Antibody Fv variants against Cas2

The target is the CRISPR-associated endoribonuclease Cas2 from Neisseriaceae.

Target sequence: MRHLIAYDIADPHRLQKAHRYLAQQAVPLQNSVFLHIGSRAEARNCFDTLCKMLDAKQDDLRFYPLPNGSIIRTLGKTTLPDGIILGDTGI

Starting Fv, with heavy (H:) and light (L:) chains each numbered sequentially: VH: EVQLVQSGAEVKKPGSSVKVSCKASGYTFTDYYMHWVRQAPGQGLEWIGEIYPEGSLANYNQKFKDRATLTVDKSTSTAYMELSSLRSEDTAVYYCARGVEGEPIDAGLAIWGQGTLVTVSS VL: DIQMTQSPSSVSASVGDRVTITCKASQGIDKDLAWYQQKPGKSPKLLIYAANTLASGVPSRFSDSGSGTDFTLTISSLQPEDFATYFCQQYYDDTWTFGGGTKVEIK

This is the structural model for those sequences.
């Protein structure tokens, strides 16, 4: 399963903690946006772990299911990290 | 109020197909997976699959992968389950269901349709 | 697929009794377990999810204990409206599976 993880975290300490965790679990796409690739259980564990770090009253966390073969279009000098596979061009 | 309203009961012959509808109201249809579950008379519950309306992202129980097709019509907030090559053991009540509010990775089925009886008889 | 083994298949009980129903997963499912109540001719009703979280409007006499593979639904004091069939369900795996059900009947 693939999910876009998008967040808006009000506190700098919680932000750093969430970002450090996500860098271990997912692929950074841009500031405050990650791509998670895994099983349902892995995605749920990721979401639950982030919820324990965040403040539901001040922070925003979203998981969006992402289709296989999704195309990323860009404007500007945005670059993706090395080794990212974007969409499934074999379908 | 959140509601899932299903199409009426159907009687089918072996080898035919059935398409059950599930109209959602009272929530943002595109924000939730729609699940499909069946129950044979006097039997337990069996998960068929799920579909996320945005992008029509379907996941199936492997048992049904070759015969079941999940689709949506976002303009009418309606989900569909089609089961082909029907057999007598496909006789069941078919339910649509939605997950718990605020759980983007579904964690149980909080909202259920009323069920649709599909009878397959030779 | 993860098998969910539910026991007993039925129990006869009186109003006010403590009723326990067990559910065993064929492999670890963490806390990714739900319980449902179903009355004849009705759709299932979610009671508990995430192993011990009560669904909205569910009375506190319903509880779950356990994690990993072994789970127990407890009804602390059975009420007349609690005579029904109960199902456990795992949602840990990509394919969801249910227990075979436990019918709670009037003694």
């Amino acid at each position: 399963m693939r999910h876009l993880i998008a967040y808006d975290i009000a506190d700098p300490h919680r932000l750093q903690k969430a970002h450090r965790y996500l860098a271990q679990q997912a692929v950074p796409l841009q500031n405050s946006v990650f791509l998670h690739i895994g099983s349902r259980a892995e995605a749920r564990n990721c979401f639950d772990t982030l919820c324990k770090m965040l403040d539901a009253k001040q922070d925003d966390l979203r998981f969006y299911p992402l289709p296989n073969g999704s195309i990323i279009r860009t404007l500007g000098k945005t670059t993706l990290p090395d080794g990212i596979i974007l969409g499934d061009t074999g379908i | 109020e959140v509601q899932l309203v299903q199409s009426g009961a159907e009687v089918k012959k072996p080898g035919s197909s059935v398409k059950v509808s599930c109209k959602a109201s009272g929530y943002t249809f595109t924000d939730y997976y729609m699940h499909w579950v069946r129950q044979a008379p006097g039997q337990g519950l069996e998960w068929i699959g799920e579909i996320y309306p945005e992008g029509s992202l379907a996941n199936y129980n492997q048992k049904f992968k070759d015969r079941a097709t999940l689709t949506v019509d976002k303009s009418t907030s309606t989900a569909y389950m089609e089961l082909s090559s029907l057999r007598s053991e496909d006789t069941a009540v078919y339910y649509c269901a939605r997950g718990v509010e605020g759980e983007p990775i579904d964690a149980g089925l909080a909202i259920w349709g009323q069920g649709t009886l599909v009878t397959v008889s030779s | 697929d993860i098998q969910m083994t539910q026991s007993p298949s039925s129990v006869s009980a009186s109003v006010g009794d403590r009723v326990t129903i067990t559910c065993k997963a064929s492999q670890g499912i963490d806390k990714d377990l739900a319980w449902y109540q179903q009355k004849p001719g009705k759709s299932p009703k979610l009671l508990i999810y995430a192993a011990n979280t009560l669904a909205s409007g569910v009375p506190s006499r319903f509880s779950d204990s356990g994690s990993g593979t072994d789970f127990t639904l407890t009804i602390s004091s059975l009420q007349p409206e609690d005579f029904a069939t109960y199902f456990c369900q795992q949602y840990y795996d990509d394919t969801w599976t249910f227990g075979g059900g436990t019918k709670v009947e009037i003694k």

None of these binders has been made or assayed, so all structures and binding outcomes are computed predictions.

1. Benchmarked against the starting baseline, the L:K31N variant ranks lower for predicted binding. In CDR-L1, L:Lys31 forms a salt bridge with target Asp48, which a shorter, neutral asparagine cannot reproduce. Loss of that pairing is a plausible cause, although the variant has no reliable bound model. The baseline is unchanged.

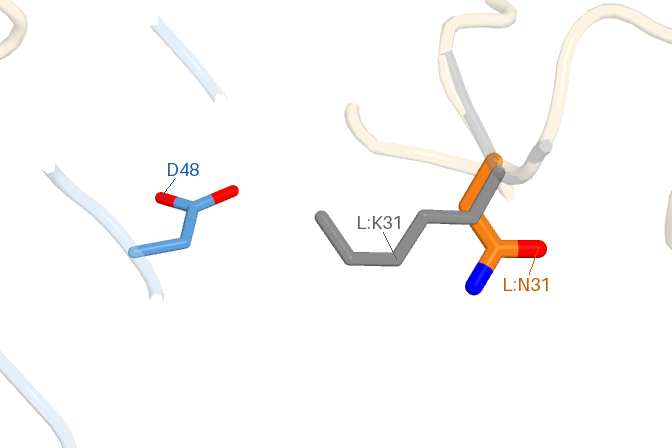
L:K31N beside target Asp48, with the old side chain in gray, the new one in orange and the target in blue. Each close-up shows one of several predicted models, with close polar atoms joined by dashes; a bond that most other predictions lack is treated as absent in the text.

2. H:E50Q and L:Y91W are evaluated together, and the predicted effect on binding is unfavorable. Both original residues engage target Arg, H:Glu50 in CDR-H2 through a salt bridge to Arg40, and L:Tyr91 in CDR-L3 through packing and a backbone hydrogen bond to Arg44. The variant's placement is uncertain, and either lost charge or added bulk could be responsible. Neither swap is kept.

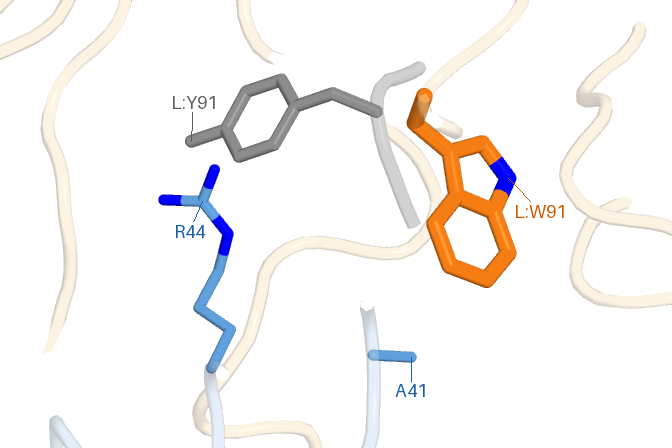
L:Y91W with target Ala41 and Arg44.

3. Modelling of H:P104W against the target places it below the baseline. H:Pro104 in CDR-H3 rests against target Phe47 and Phe63. Tryptophan might seem suited to these aromatic neighbors, but it is much larger and removes proline's backbone constraint. Either change could disturb the loop, though the new contacts are unresolved. Proline stays.

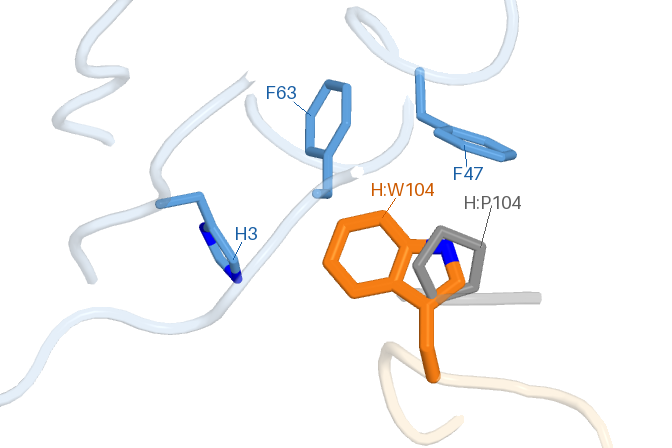
H:P104W with target His3, Phe47 and Phe63.

4. H:L57V is flagged for a possible gain in predicted affinity. Like leucine, valine at this CDR-H2 position lies against target Pro65, Leu66 and Pro67. Elsewhere, H:Asn59 and L:Asp94 gain contact with target Met1 and H:Ile105 adds a backbone hydrogen bond to target Arg44, while H:Pro104 loses target Phe63. The shorter hydrophobic side chain may let the Fv settle more favorably. This variant becomes the baseline.

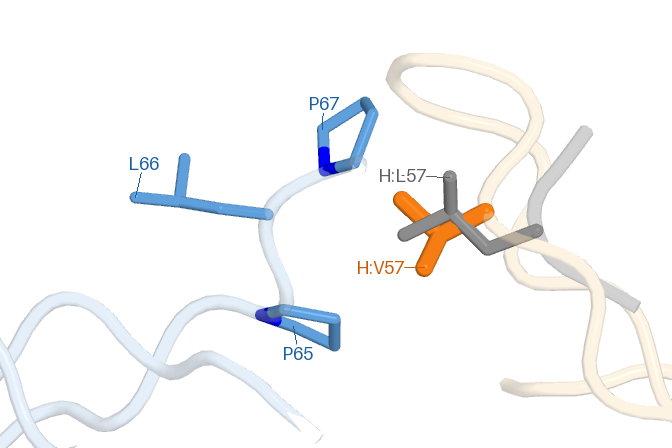
H:L57V with target Pro65, Leu66 and Pro67.

5. If the binder takes on H:Y52L, its engagement with the target is expected to be severely impaired. H:Tyr52 in CDR-H2 meets target Pro65, and aromatic faces generally pair well with proline rings. Leucine is hydrophobic but lacks that flat face, which may explain the loss. No dependable complex emerges, and the swap is dropped.

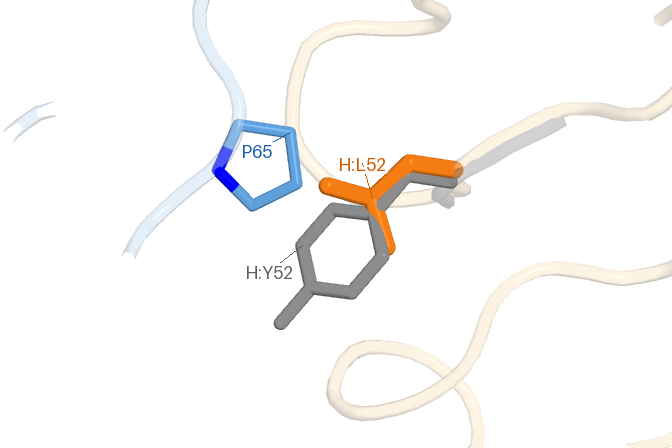
H:Y52L overlaid on the earlier design's pose, with target Pro65.

6. With H:Y33F and H:P104N, the predicted affinity for the target falls sharply. In the baseline, H:Tyr33 in CDR-H1 contacts target Pro65 and H:Pro104 contacts target Phe47. The swaps remove a hydroxyl and put a flexible, polar residue beside a hydrophobic surface. Their effects cannot be separated, the bound geometry is uncertain, and both are discarded.

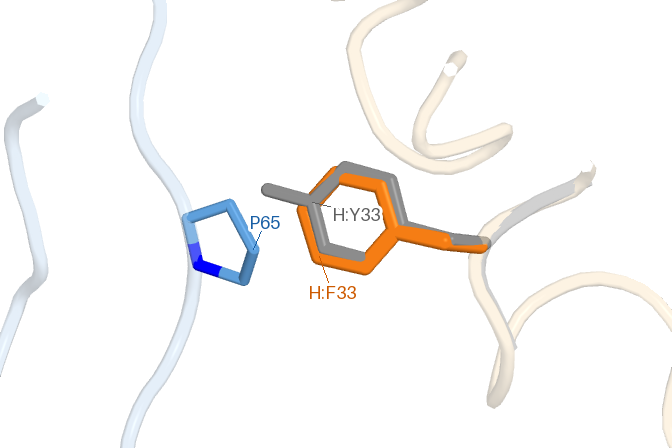
H:Y33F overlaid on the earlier design's pose, with target Pro65.

7. Compared with the baseline, the variant carrying L:D30K and L:A51G ranks higher for predicted binding. Neither original residue has a stable target contact. L:Lys30 in CDR-L1 now just grazes target Asn45, while L:Gly51 in CDR-L2 still makes no steady contact. The contacts do little to explain the gain, though altered charge or loop flexibility may contribute. Both swaps are carried forward.

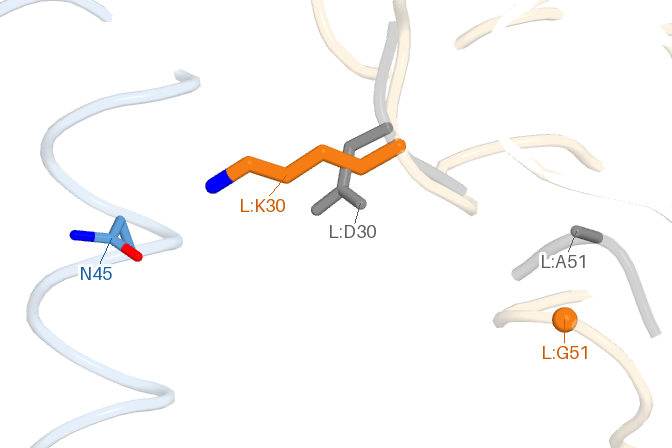
L:D30K and L:A51G with target Asn45.

8. H:E103T is evaluated for its effect on binding, and the computed call is favorable. H:Glu103 in CDR-H3 has no persistent partner, and threonine only brushes target Phe47. Beside it, however, H:Pro104 regains target Phe63 and H:Ile105 adds packing against target Arg40. A smaller, uncharged residue near the aromatic patch may help seat the loop. The swap joins the baseline.

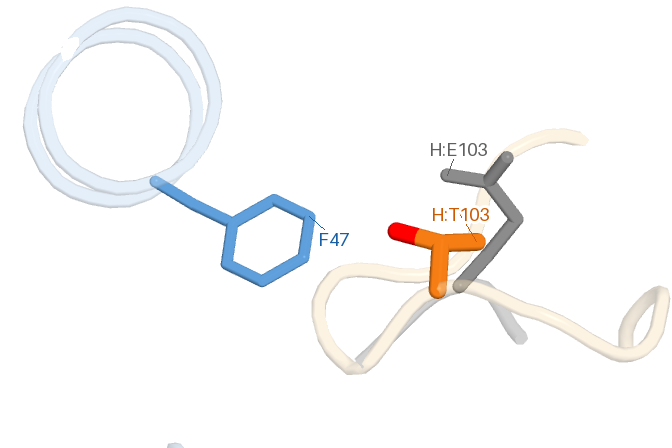
H:E103T with target Phe47.

9. Modelling of H:Y52H with H:N59R places the pair far below the baseline. H:His52 still meets target Pro65, and H:Arg59 in CDR-H2 still meets target Met1, but it brings positive charge close to target Arg40. H:Tyr33 loses Pro65, and H:Ile105 loses both its Arg40 packing and its backbone hydrogen bond to Arg44. Repulsion is a reasonable suspect, but the histidine may also contribute. Neither swap is retained.

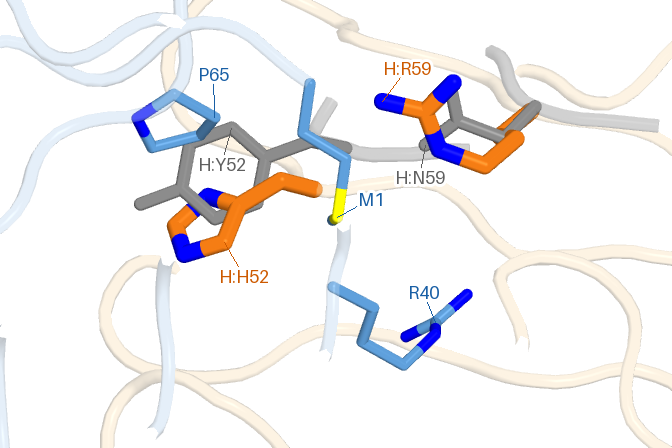
H:N59R and H:Y52H with target Met1, Arg40 and Pro65.

10. H:N59M is flagged for a possible loss of predicted affinity. Methionine keeps the contact with target Met1, but L:Asp94 loses its own contact there and H:Ile105 no longer packs against target Arg40. The longer side chain may unsettle its neighbors enough to outweigh any hydrophobic benefit. Asparagine remains.

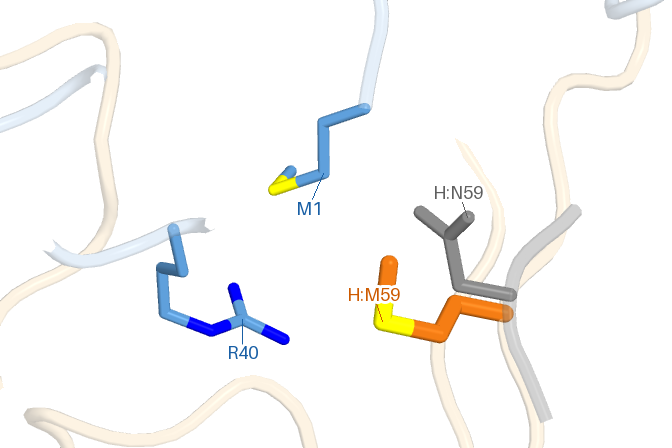
H:N59M with target Met1 and Arg40.

11. If the binder takes on L:D94W, its modelled engagement is greatly impaired. L:Asp94 in CDR-L3 fits against target Met1 and Ser39 and hydrogen bonds with Arg40, using the backbones of both residues. Such close polar contacts probably leave little room for an indole, although the variant cannot be positioned reliably. The baseline stands.

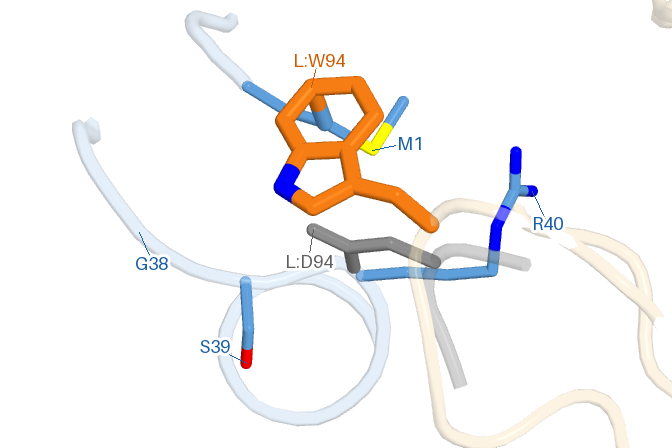
L:D94W with target Met1, Gly38, Ser39 and Arg40.

12. With H:I105T, the computed affinity falls. H:Ile105 in CDR-H3 spans target His3, Arg40, Ala43 and Arg44. Threonine hydrogen bonds to Arg44 but keeps only the Arg40 packing, and L:Asp94 loses target Met1. A polar contact apparently does not compensate for the reduced hydrophobic coverage, and isoleucine is kept.

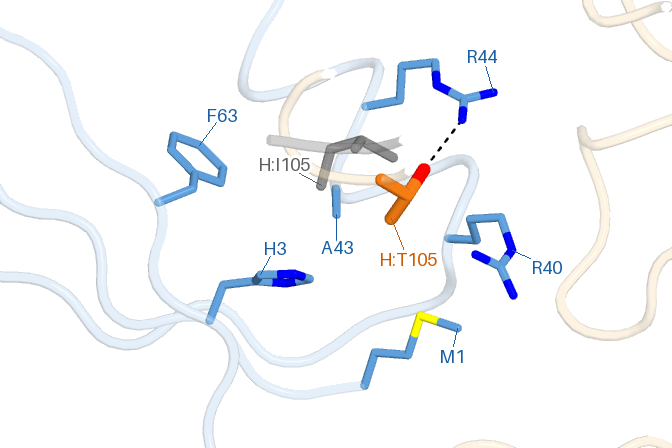
H:I105T with target Met1, His3, Arg40, Ala43, Arg44 and Phe63.

13. Benchmarked against the baseline, the variant with H:V57T and L:Y91P ranks far lower for predicted binding. The more polar H:Thr57 loses target Pro65 and only skims Leu66 and Pro67. L:Pro91 retains the backbone hydrogen bond to target Arg44 but lacks the tyrosine's packing, and H:Asn59 loses target Met1. Poorer packing at either site could account for the drop. Both swaps are set aside.

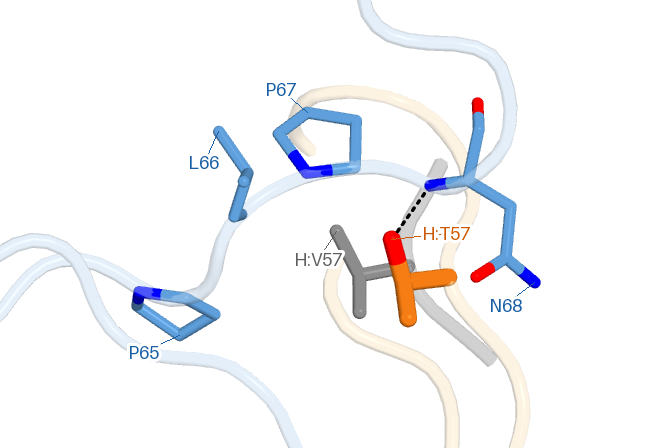
H:V57T with target Pro65, Leu66, Pro67 and Asn68.

14. H:I105F and L:D94N are assessed together, and the binding prediction is unfavorable. L:Asn94 preserves the aspartate's contacts. H:Phe105 reaches target Phe47 and Phe63 but gives up Arg40, while L:Asp32 stops packing against target Arg44. The ring's bulk or the lost negative charge near Arg40 may outweigh the new aromatic contacts. The baseline is unchanged.

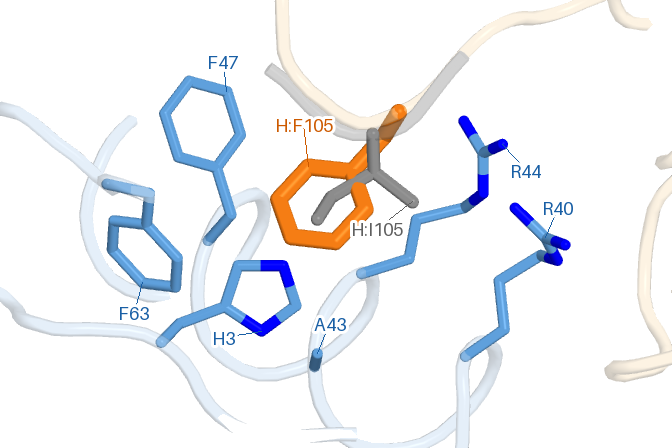
H:I105F with target His3, Arg40, Ala43, Arg44, Phe47 and Phe63.

15. Modelling of H:N59F against the target places it below the baseline. Phenylalanine contacts target Met1 as asparagine does, but L:Asp32 loses its packing against target Arg44. As with methionine, a larger residue here seems to shift the interface without gaining a partner. The swap is dropped.

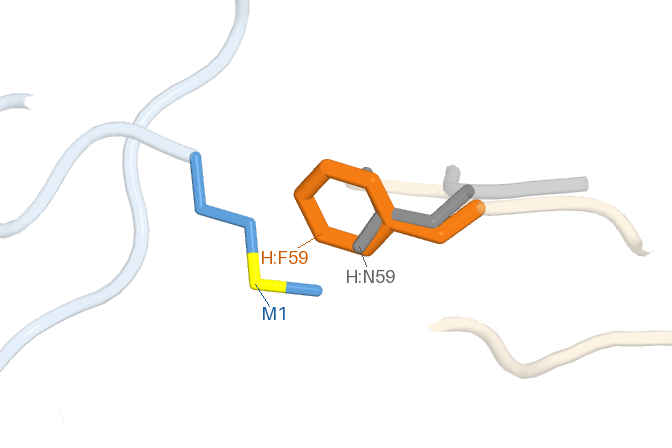
H:N59F with target Met1.

16. L:D32Y with L:D94L is flagged for a possible large loss of predicted affinity. L:Asp32 in CDR-L1 packs against target Arg44 and forms a salt bridge with it, while L:Asp94 hydrogen bonds with target Arg40. Replacing both acids with larger neutral residues probably spoils the match to this basic surface, but the new arrangement is unresolved. Neither swap is kept.

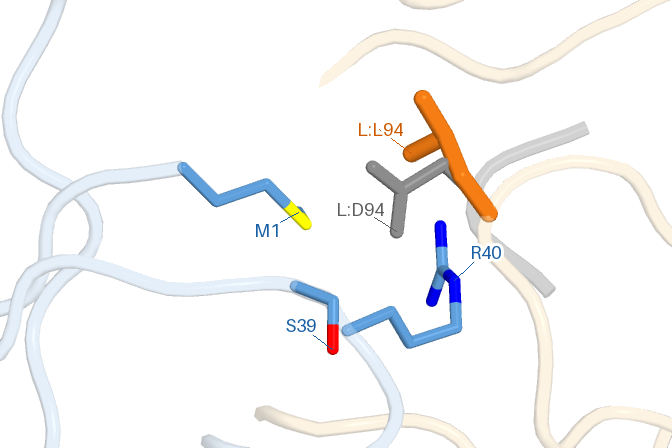
L:D94L with target Met1, Ser39 and Arg40.

17. If the binder takes on H:Y33D, its engagement is predicted to be strongly impaired. H:Tyr33 offers target Pro65 a broad aromatic surface, for which a small, charged aspartate is presumably a poor substitute. The variant yields no trustworthy bound structure, and tyrosine stays.

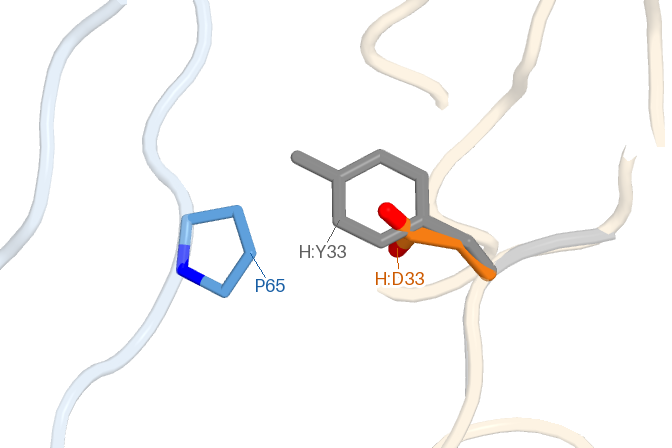
H:Y33D overlaid on the earlier design's pose, with target Pro65.

18. With H:D106E and L:W96Q, the predicted affinity falls steeply. H:Glu106 in CDR-H3 keeps the backbone hydrogen bond to target Arg44, but L:Gln96 in CDR-L3 hardly reaches target Arg40, against which the tryptophan packs. H:Ile105 also loses its Arg40 packing and its backbone hydrogen bond to Arg44. Removing the indole or lengthening the acid could each loosen this region. Both swaps are discarded.

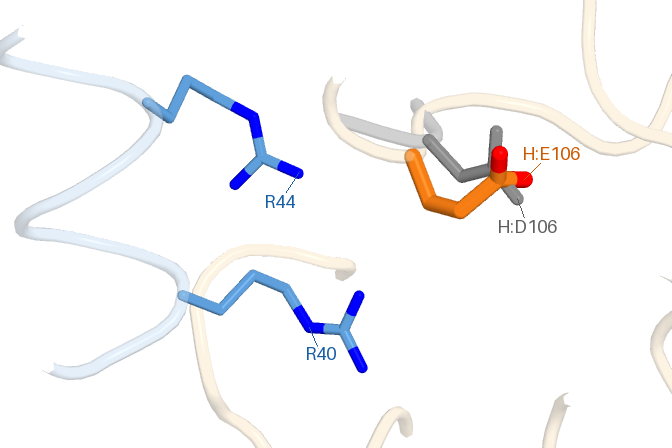
H:D106E with target Arg40 and Arg44.

The best design overall is variant 8, which carries H:L57V, H:E103T, L:D30K and L:A51G. It ranks far above the start for predicted binding, and its interface is modelled with confidence.

Final sequence: VH: EVQLVQSGAEVKKPGSSVKVSCKASGYTFTDYYMHWVRQAPGQGLEWIGEIYPEGSVANYNQKFKDRATLTVDKSTSTAYMELSSLRSEDTAVYYCARGVEGTPIDAGLAIWGQGTLVTVSS VL: DIQMTQSPSSVSASVGDRVTITCKASQGIKKDLAWYQQKPGKSPKLLIYAGNTLASGVPSRFSDSGSGTDFTLTISSLQPEDFATYFCQQYYDDTWTFGGGTKVEIK

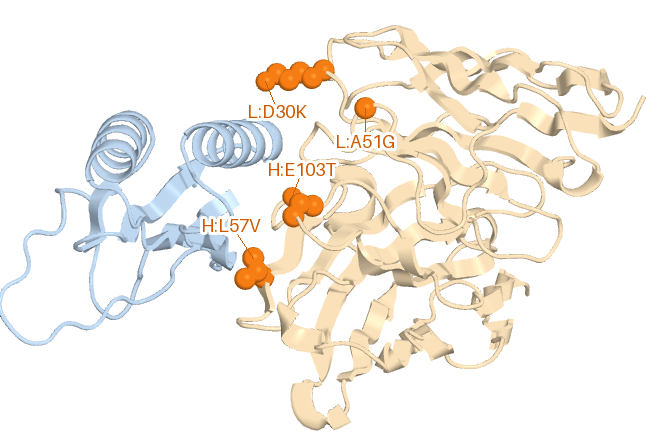
The final complex, with the target in pale blue, the binder in pale orange and side chains that differ from the start as orange spheres.

The predictions favor a binder that surrounds the target's helical Arg40 and Arg44 with acidic and aromatic residues. H:Glu50 and L:Asp32 supply the salt bridges, L:Trp96 and L:Tyr91 pack against the arginines, and L:Tyr92 covers target Ala41. Backbone hydrogen bonds come from L:Tyr91, L:Asp93, L:Asp94, H:Ile105 and H:Asp106. Several of these positions are varied only in pairs or not at all, so their individual importance is uncertain.

On the target's nonpolar surfaces, the models favor fit over size. Target Pro65 is best served by the aromatic H:Tyr33 and H:Tyr52, with a compact hydrophobic H:Val57 extending over Leu66 and Pro67. In CDR-H3, the preferred arrangement is a small neutral H:Thr103, a rigid H:Pro104 against target Phe47 and Phe63, and an aliphatic H:Ile105 between target His3 and the helix.

The predictions disfavor added bulk at H:59, H:104 and L:94, loss of the tyrosines beside target Pro65, and a small polar residue at H:105. Paired swaps also suggest avoiding positive charge near target Arg40 and keeping the acids that face both arginines.